The starting design is a nanobody modelled against a TfoX N-terminal domain-containing protein from an unclassified Chloroflexota bacterium. All structures and binding effects here are computed, not measured.

Target: MPYNLNLAQRIREILGVRSGLIEKKMFGGVGFLINGNMSCGVLGNDLIVRVGPDRNVSALSQAFAMPFLAPGGKPMAGWVLVALEGLQNDQDLQRWVEQGNEYAQSLPEKK

Starting nanobody: QVQLVESGGGLVQPGRSLRLSCAASGYTVSTYSNAWYRQAPGKQRELVASIFSVGLTAYADSVKGRFTISRDNGKNTVYLQMNSLKPEDTAVYYCNVFGNAYWGQGTQVTVSS

The two are predicted to dock like this:
């Protein structure tokens, strides 16, 4: 199944045009990278957000959020999966995307 | 309304297998990520396995290689095949969708001599 194109478009509208922003297609999804660091993405109908380790506990306490288990790996601290049902309101989506942007921008640039 | 009903738990000896089922209604299991969690007495719930809408799967280290999550889209059912069970797998197992939002009632798995 392809990933949710509408959710990806909503993310693009929030991100706008900005320096260092790259979209990368992945199996089953799309990632949005800022300066080479993943900020957020879409996997199927879920949002993936890299909120970072400091925000991990608070992010996981929110409804519709769950830990992201990388395929073949341990839970990735600072990575959260958010179900589409928790993203119906554009403000909610914006708040998640902004957390990913803030964390990605805080990291050293990757080329 | 979303409903999740787990079945297949029981008392088994170490080394044996069980298959848990999660019959889902109110949503289509192939459309969203589904998960199995477990909670042992006195401990917090822990994520055991996930199956993403695209079919990829992921597992906690403690069960990797022994447990397999799967789904049958025709029956709208998610499964957890649990092989080589150990006493530390003793817990109530919960089916889950939409993060913290929807949980089944749970099914008890007890692994003991």
């Amino acid at each position: 199944m392809p990933y949710n194109l509408n959710l990806a478009q909503r993310i693009r509208e929030i991100l706008g045009v900005r320096s260092g922003l790259i979209e990368k297609k992945m199996f089953g999804g799309v990632g949005f990278l800022i300066n080479g660091n993943m900020s957020c993405g879409v996997l199927g109908n879920d949002l993936i957000v890299r909120v970072g380790p400091d925000r991990n506990v608070s992010a996981l306490s929110q409804a519709f959020a769950m830990p992201f288990l990388a395929p073949g790996g341990k839970p990735m601290a600072g990575w959260v999966l958010v179900a589409l049902e928790g993203l119906q309101n554009d403000q909610d989506l914006q708040r998640w995307v902004e957390q990913g942007n803030e964390y990605a921008q805080s990291l050293p640039e990757k080329k | 309304q979303v409903q999740l009903v787990e079945s297949g738990g029981g008392l088994v000896q170490p080394g044996r297998s069980l298959r848990l089922s999660c019959a889902a209604s109110g949503y289509t299991v192939s459309t969203y990520s589904n998960a199995w969690y477990r909670q042992a007495p006195g401990k917090q719930r822990e994520l055991v396995a996930s199956i993403f809408s695209v079919g990829l799967t992921a597992y906690a280290d403690s069960v990797k290689g022994r447990f397999t999550i799967s789904r049958d889209n025709g029956k709208n059912t998610v499964y957890l095949q649990m092989n080589s069970l150990k006493p530390e797998d003793t817990a109530v197992y919960y089916c889950n969708v939409f993060g913290n939002a929807y949980w089944g009632q749970g099914t008890q798995v007890t692994v003991s001599s």

Numbering runs sequentially along each chain, not by an antibody scheme. In CDR1, the nanobody's T31 and S33 hydrogen-bond to target N45 and D46. In CDR2, F52 rests against target L43, F68, P71 and L81. In CDR3, F98 and A101 meet target F64, while N100 bonds to the nearby backbone. Framework residues L47 and K64 also reach the target.

Each variant mutates the incumbent, the best design so far, and its mutations carry forward only if it takes over.

## Variant 1: S53H

How does S53H stack up against the incumbent on predicted binding?

Result: Far behind it. In CDR2, S53 only grazes target loop residues G44 and N45, yet histidine leaves no reliable pose. Its ring probably needs more room than this spot offers.

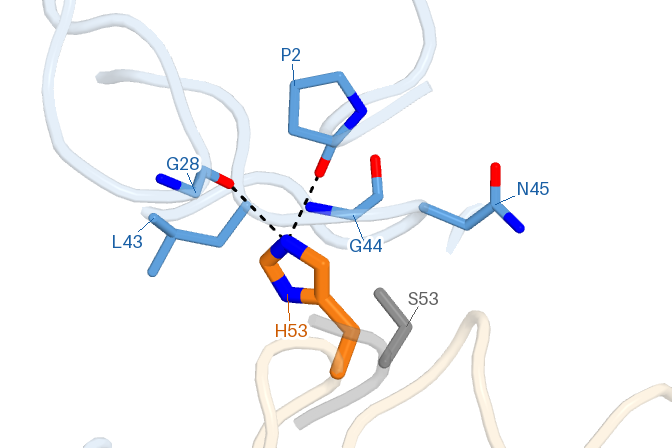
S53H near target G44 and N45, with the old side chain gray, the new one orange and target residues blue. These views use one predicted model apiece and draw its polar contacts as dashes; the text follows the consensus of the predictions, so the two can differ.

## Variant 2: F52S

Is the F52S variant predicted to be a stronger binder?

Result: No, much weaker. F52 covers the target's hydrophobic L43, F68, P71 and L81. With serine, no dependable complex emerges, presumably because so small and polar a residue leaves that patch unfilled.

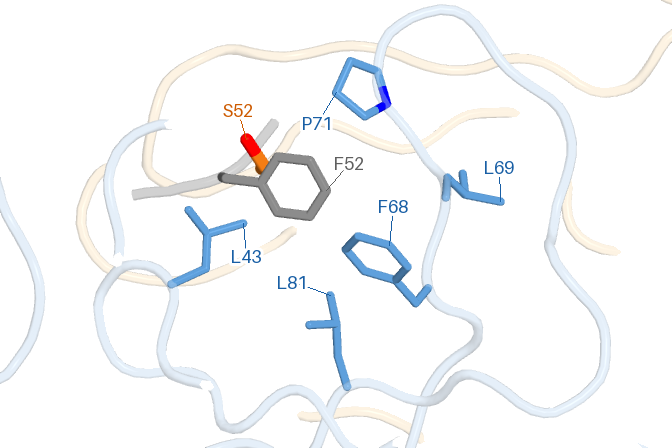
F52S with target L43, F68, P71 and L81.

## Variant 3: S33M

For modelled binding, is S33M an upgrade or a downgrade?

Result: A large downgrade. The S33 hydroxyl hydrogen-bonds to target D46. Methionine is longer and cannot donate that bond, which may explain why the variant's placement becomes uncertain.

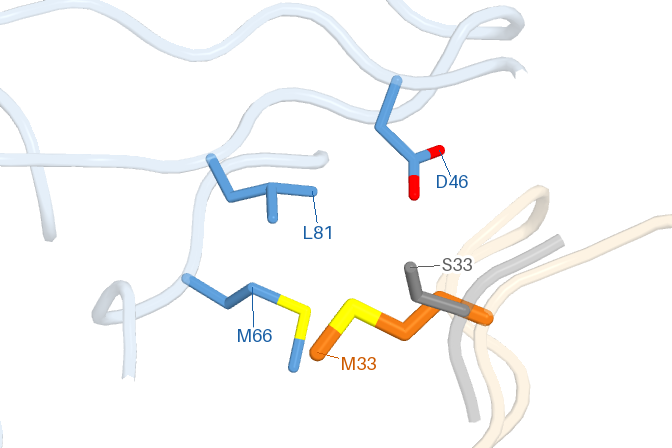
S33M with target D46, M66 and L81.

## Variant 4: F52Y

Where does F52Y stand against the incumbent on computed binding?

Result: Ahead of it, and it takes over. Tyrosine keeps phenylalanine's contacts with target L43, F68 and L81, loses P71, and adds a hydrogen bond to the L69 backbone. The likely benefit is a hydroxyl anchoring the ring at the patch's edge.

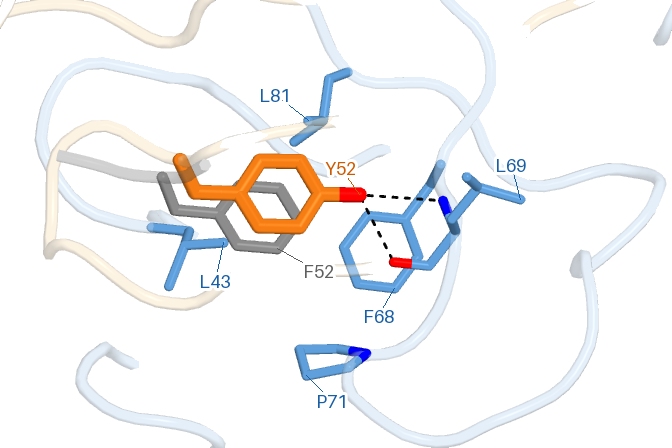
F52Y with target L43, F68, L69, P71 and L81.

## Variant 5: F98I

Is F98I expected to bind more strongly?

Result: No, far more weakly. F98 lies against target F64, A83 and E85, whereas the isoleucine variant finds no convincing pose. Hydrophobicity alone seems insufficient, and branching next to the backbone may fit poorly.

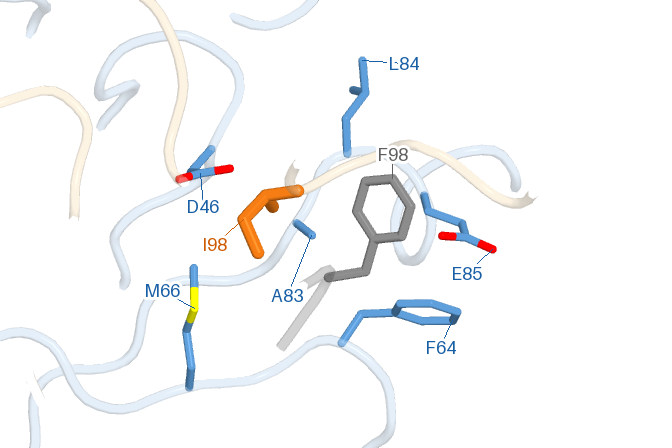
F98I with target F64, A83 and E85.

## Variant 6: F98N

Is F98N a predicted upgrade or downgrade?

Result: Neither; a sideways move, so F98 stays. Asparagine loses target F64, keeps A83 and hydrogen-bonds to E85. The nanobody's Y102 also gains a hydrogen bond and close contact with E85, while S33 reaches target M66. These additions plausibly offset the missing ring.

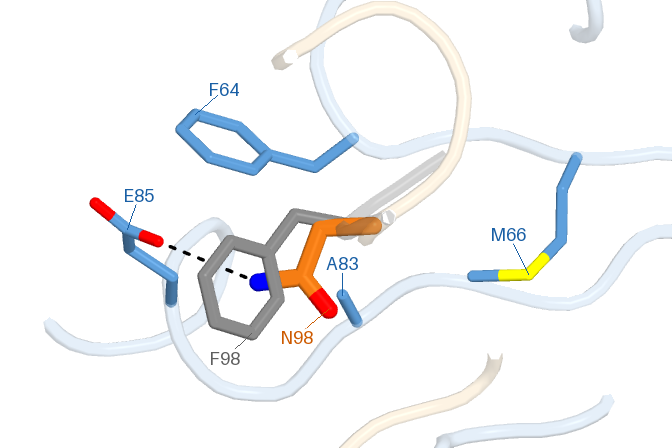
F98N with target F64, A83 and E85.

## Variant 7: Y52W

How does Y52W compare with the incumbent on modelled binding?

Result: Far behind it. Y52 fits against target L43, F68 and L81 and bonds to the L69 backbone, but tryptophan yields no trustworthy pose. The site appears to suit a single aromatic ring rather than a fused pair.

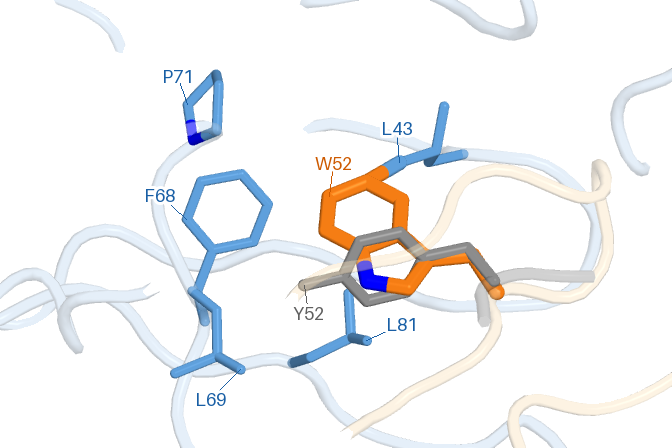
Y52W with target L43, F68, L69 and L81.

## Variant 8: F98E and G99P

Do F98E and G99P together make a stronger predicted binder?

Result: No, a much weaker one, with no settled pose. F98 normally meets target F64, A83 and E85, and G99 skims F64, A65, M66 and A83. Glutamate could repel E85 and proline could distort CDR3, but their effects cannot be separated.

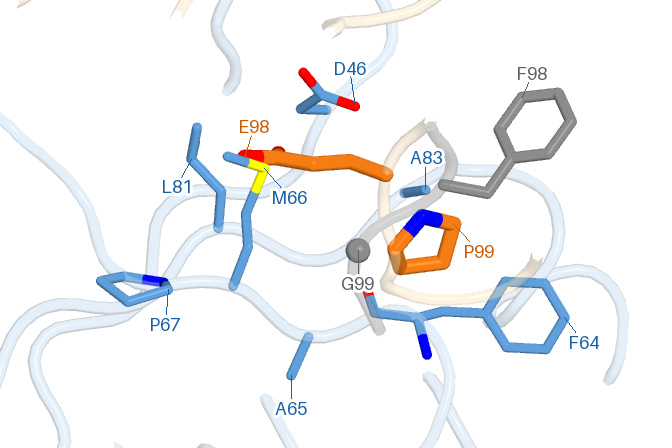
F98E and G99P, laid onto the earlier design's pose, near target F64, A65, M66 and A83.

## Variant 9: T57L

For computed binding, is T57L an upgrade or a downgrade?

Result: A downgrade. In CDR2, T57 brushes target P71 and G72, while leucine brushes only P71. Such faint contacts do not explain the loss.

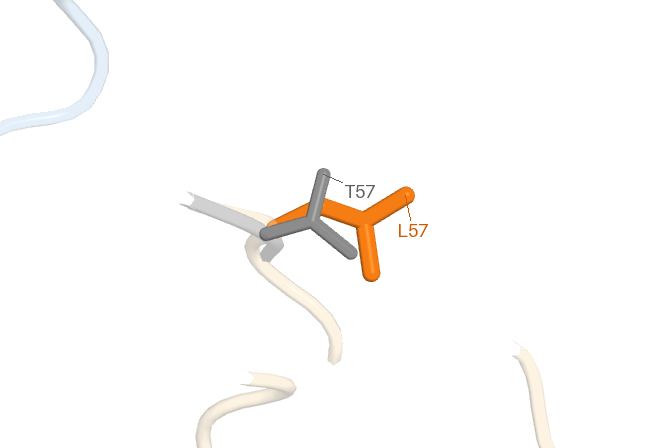
T57L, with no target residue close enough to be drawn.

## Variant 10: S53K

How does S53K stack up against the incumbent on predicted binding?

Result: Far behind it. In this incumbent, S53 hydrogen-bonds to the target's N45 backbone. Lysine gives no reliable pose, despite the acidic target D46 nearby. As with histidine, size is a likely obstacle.

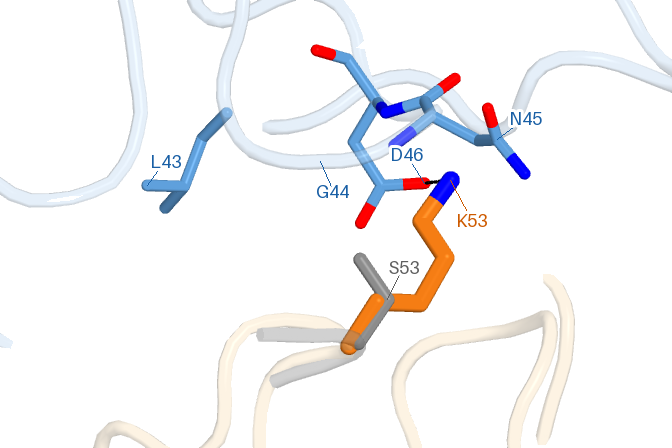
S53K with target G44, N45 and D46.

## Variant 11: S53R and F98P

Is the variant with S53R and F98P expected to bind more tightly?

Result: No, far less tightly, and its placement is uncertain. It replaces both the serine bonded to target N45 and the ring against F64, A83 and E85. Arginine may crowd the first site and proline may bend CDR3; either could be responsible.

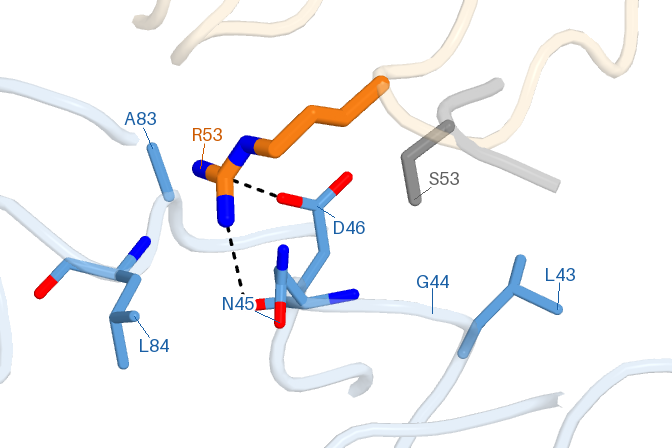
S53R with target L43, G44, N45 and D46.

## Variant 12: Y32S and N100F

Are Y32S and N100F together a predicted upgrade or downgrade?

Result: A large downgrade, without a dependable pose. Y32 has no consistent target contact here. N100, however, hydrogen-bonds to the backbone of target L60, Q62 and F64, touches A63, and pairs backbone to backbone with A65. Losing its amide is the likelier cause, though this pair cannot establish that.

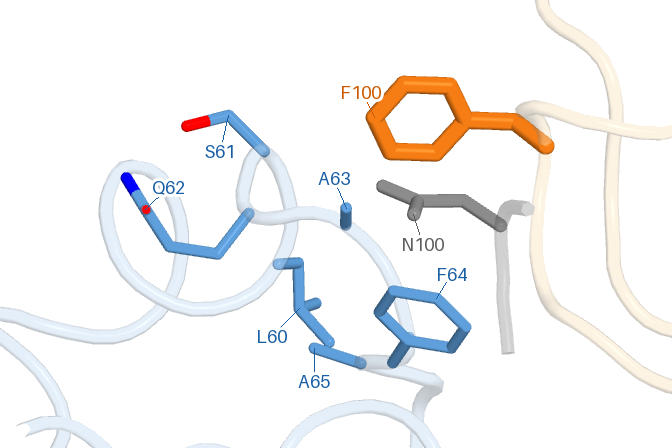
N100F, laid onto the earlier design's pose, near target L60, Q62, A63, F64 and A65.

## Variant 13: N100Y

Where does N100Y stand against the incumbent on modelled binding?

Result: Far behind it. The N100 network shrinks to a glancing contact with target A65. A compact amide can engage several backbone groups at once, which a bulky ring apparently cannot.

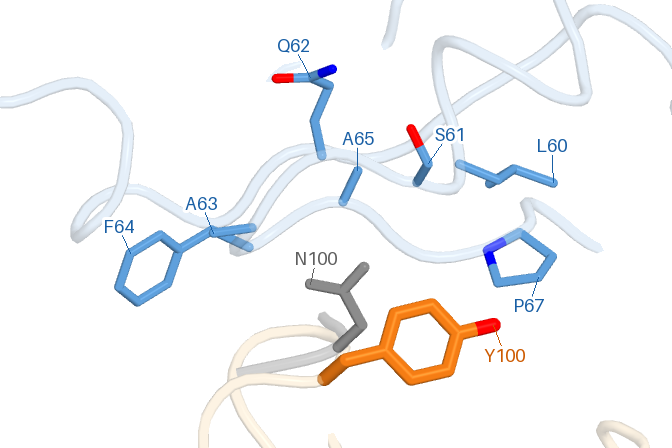
N100Y with target L60, Q62, A63, F64 and A65.

## Variant 14: V54N and A101M

Do V54N and A101M together strengthen predicted binding?

Result: Yes, and both join the incumbent. V54, now against target P2, gives way to an asparagine that hydrogen-bonds to the F27 backbone. A101 touches only target F64, while the longer methionine also reaches A63. Elsewhere, F98 loses target A83, and N100 loses its L60 bond and A63 contact. The new contacts seem to outweigh these losses, but neither mutation can be credited alone.

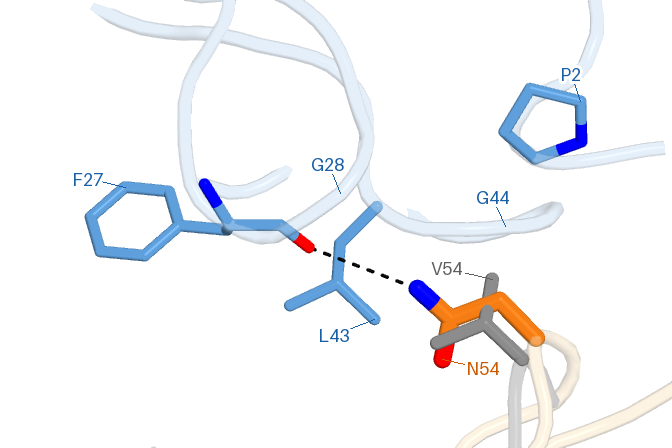
V54N with target P2, F27 and G28.

## Variant 15: Y32R

For computed binding, is Y32R an upgrade or a downgrade?

Result: An upgrade, and it becomes the incumbent. By this stage Y32 leans on target E85 and hydrogen-bonds to it. Arginine forms a salt bridge instead, so complementary charge probably helps. N100 also recovers its L60 bond, A63 contact and backbone pairing with A65.

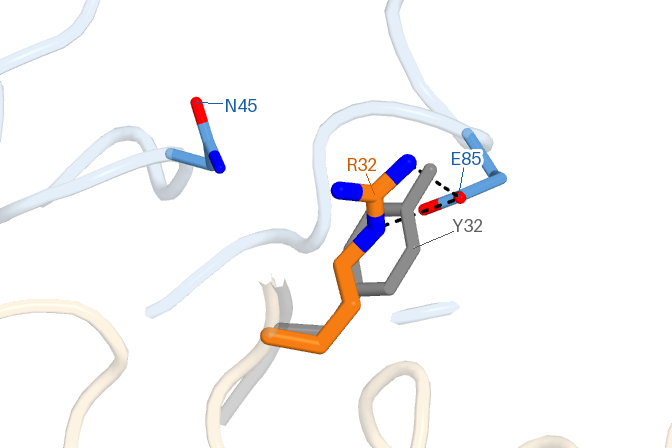
Y32R with target N45 and E85.

## Variant 16: G99F

How does G99F compare with the incumbent on predicted binding?

Result: Far behind it. Glycine only skims target F64, A65, M66 and A83. Phenylalanine presses against these plus D46, L81 and V82, while the nanobody's L47 loses target P67. More contact is not necessarily better: the ring may wedge the interface apart, or CDR3 may need glycine's flexibility.

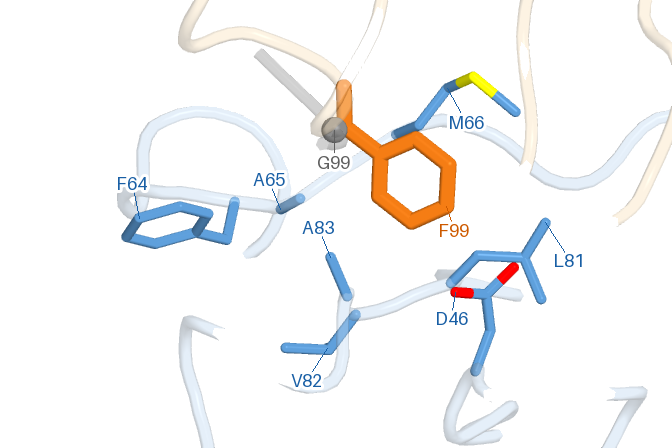
G99F with target D46, F64, A65, M66, L81, V82 and A83.

## What the predictions favor

The best design carries Y32R, F52Y, V54N and A101M. Its modelled interface is confident, and it is predicted to bind far better than the start.

Final nanobody: QVQLVESGGGLVQPGRSLRLSCAASGYTVSTRSNAWYRQAPGKQRELVASIYSNGLTAYADSVKGRFTISRDNGKNTVYLQMNSLKPEDTAVYYCNVFGNMYWGQGTQVTVSS

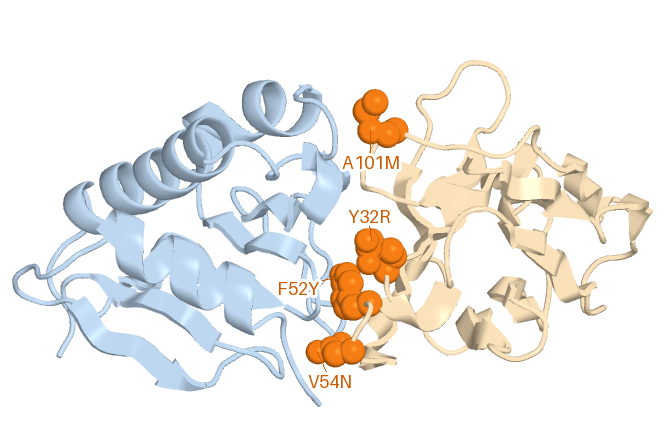
The final complex, target pale blue and nanobody pale orange, with side chains that differ from the start as orange spheres.

The predictions favor a single aromatic ring at nanobody position 52 for the target's L43, F68 and L81 patch, preferably tyrosine, which also bonds to the L69 backbone. They favor small polar residues where hydrogen bonds are close-fitting: S33 at target D46, S53 at the N45 backbone, and N100 along the backbone from L60 to A65. Arginine at 32 suits the acidic target E85.

Position 98 accepts phenylalanine against target F64 and E85, or asparagine with a different set of contacts. M101 covers target A63 and F64. It is favored only jointly with N54, whose bond to F27 is not among the final interface's contacts. Around this core, the nanobody keeps T31 at target N45, L47 at P67 and L69, L56 at P71, A58 at L69, and K64 at G72.

The predictions argue against bulkier residues at 33, 53, 99 and 100, serine or tryptophan at 52, isoleucine at 98 and leucine at 57. Both variants with proline in CDR3 also fare poorly, though each carries a second mutation.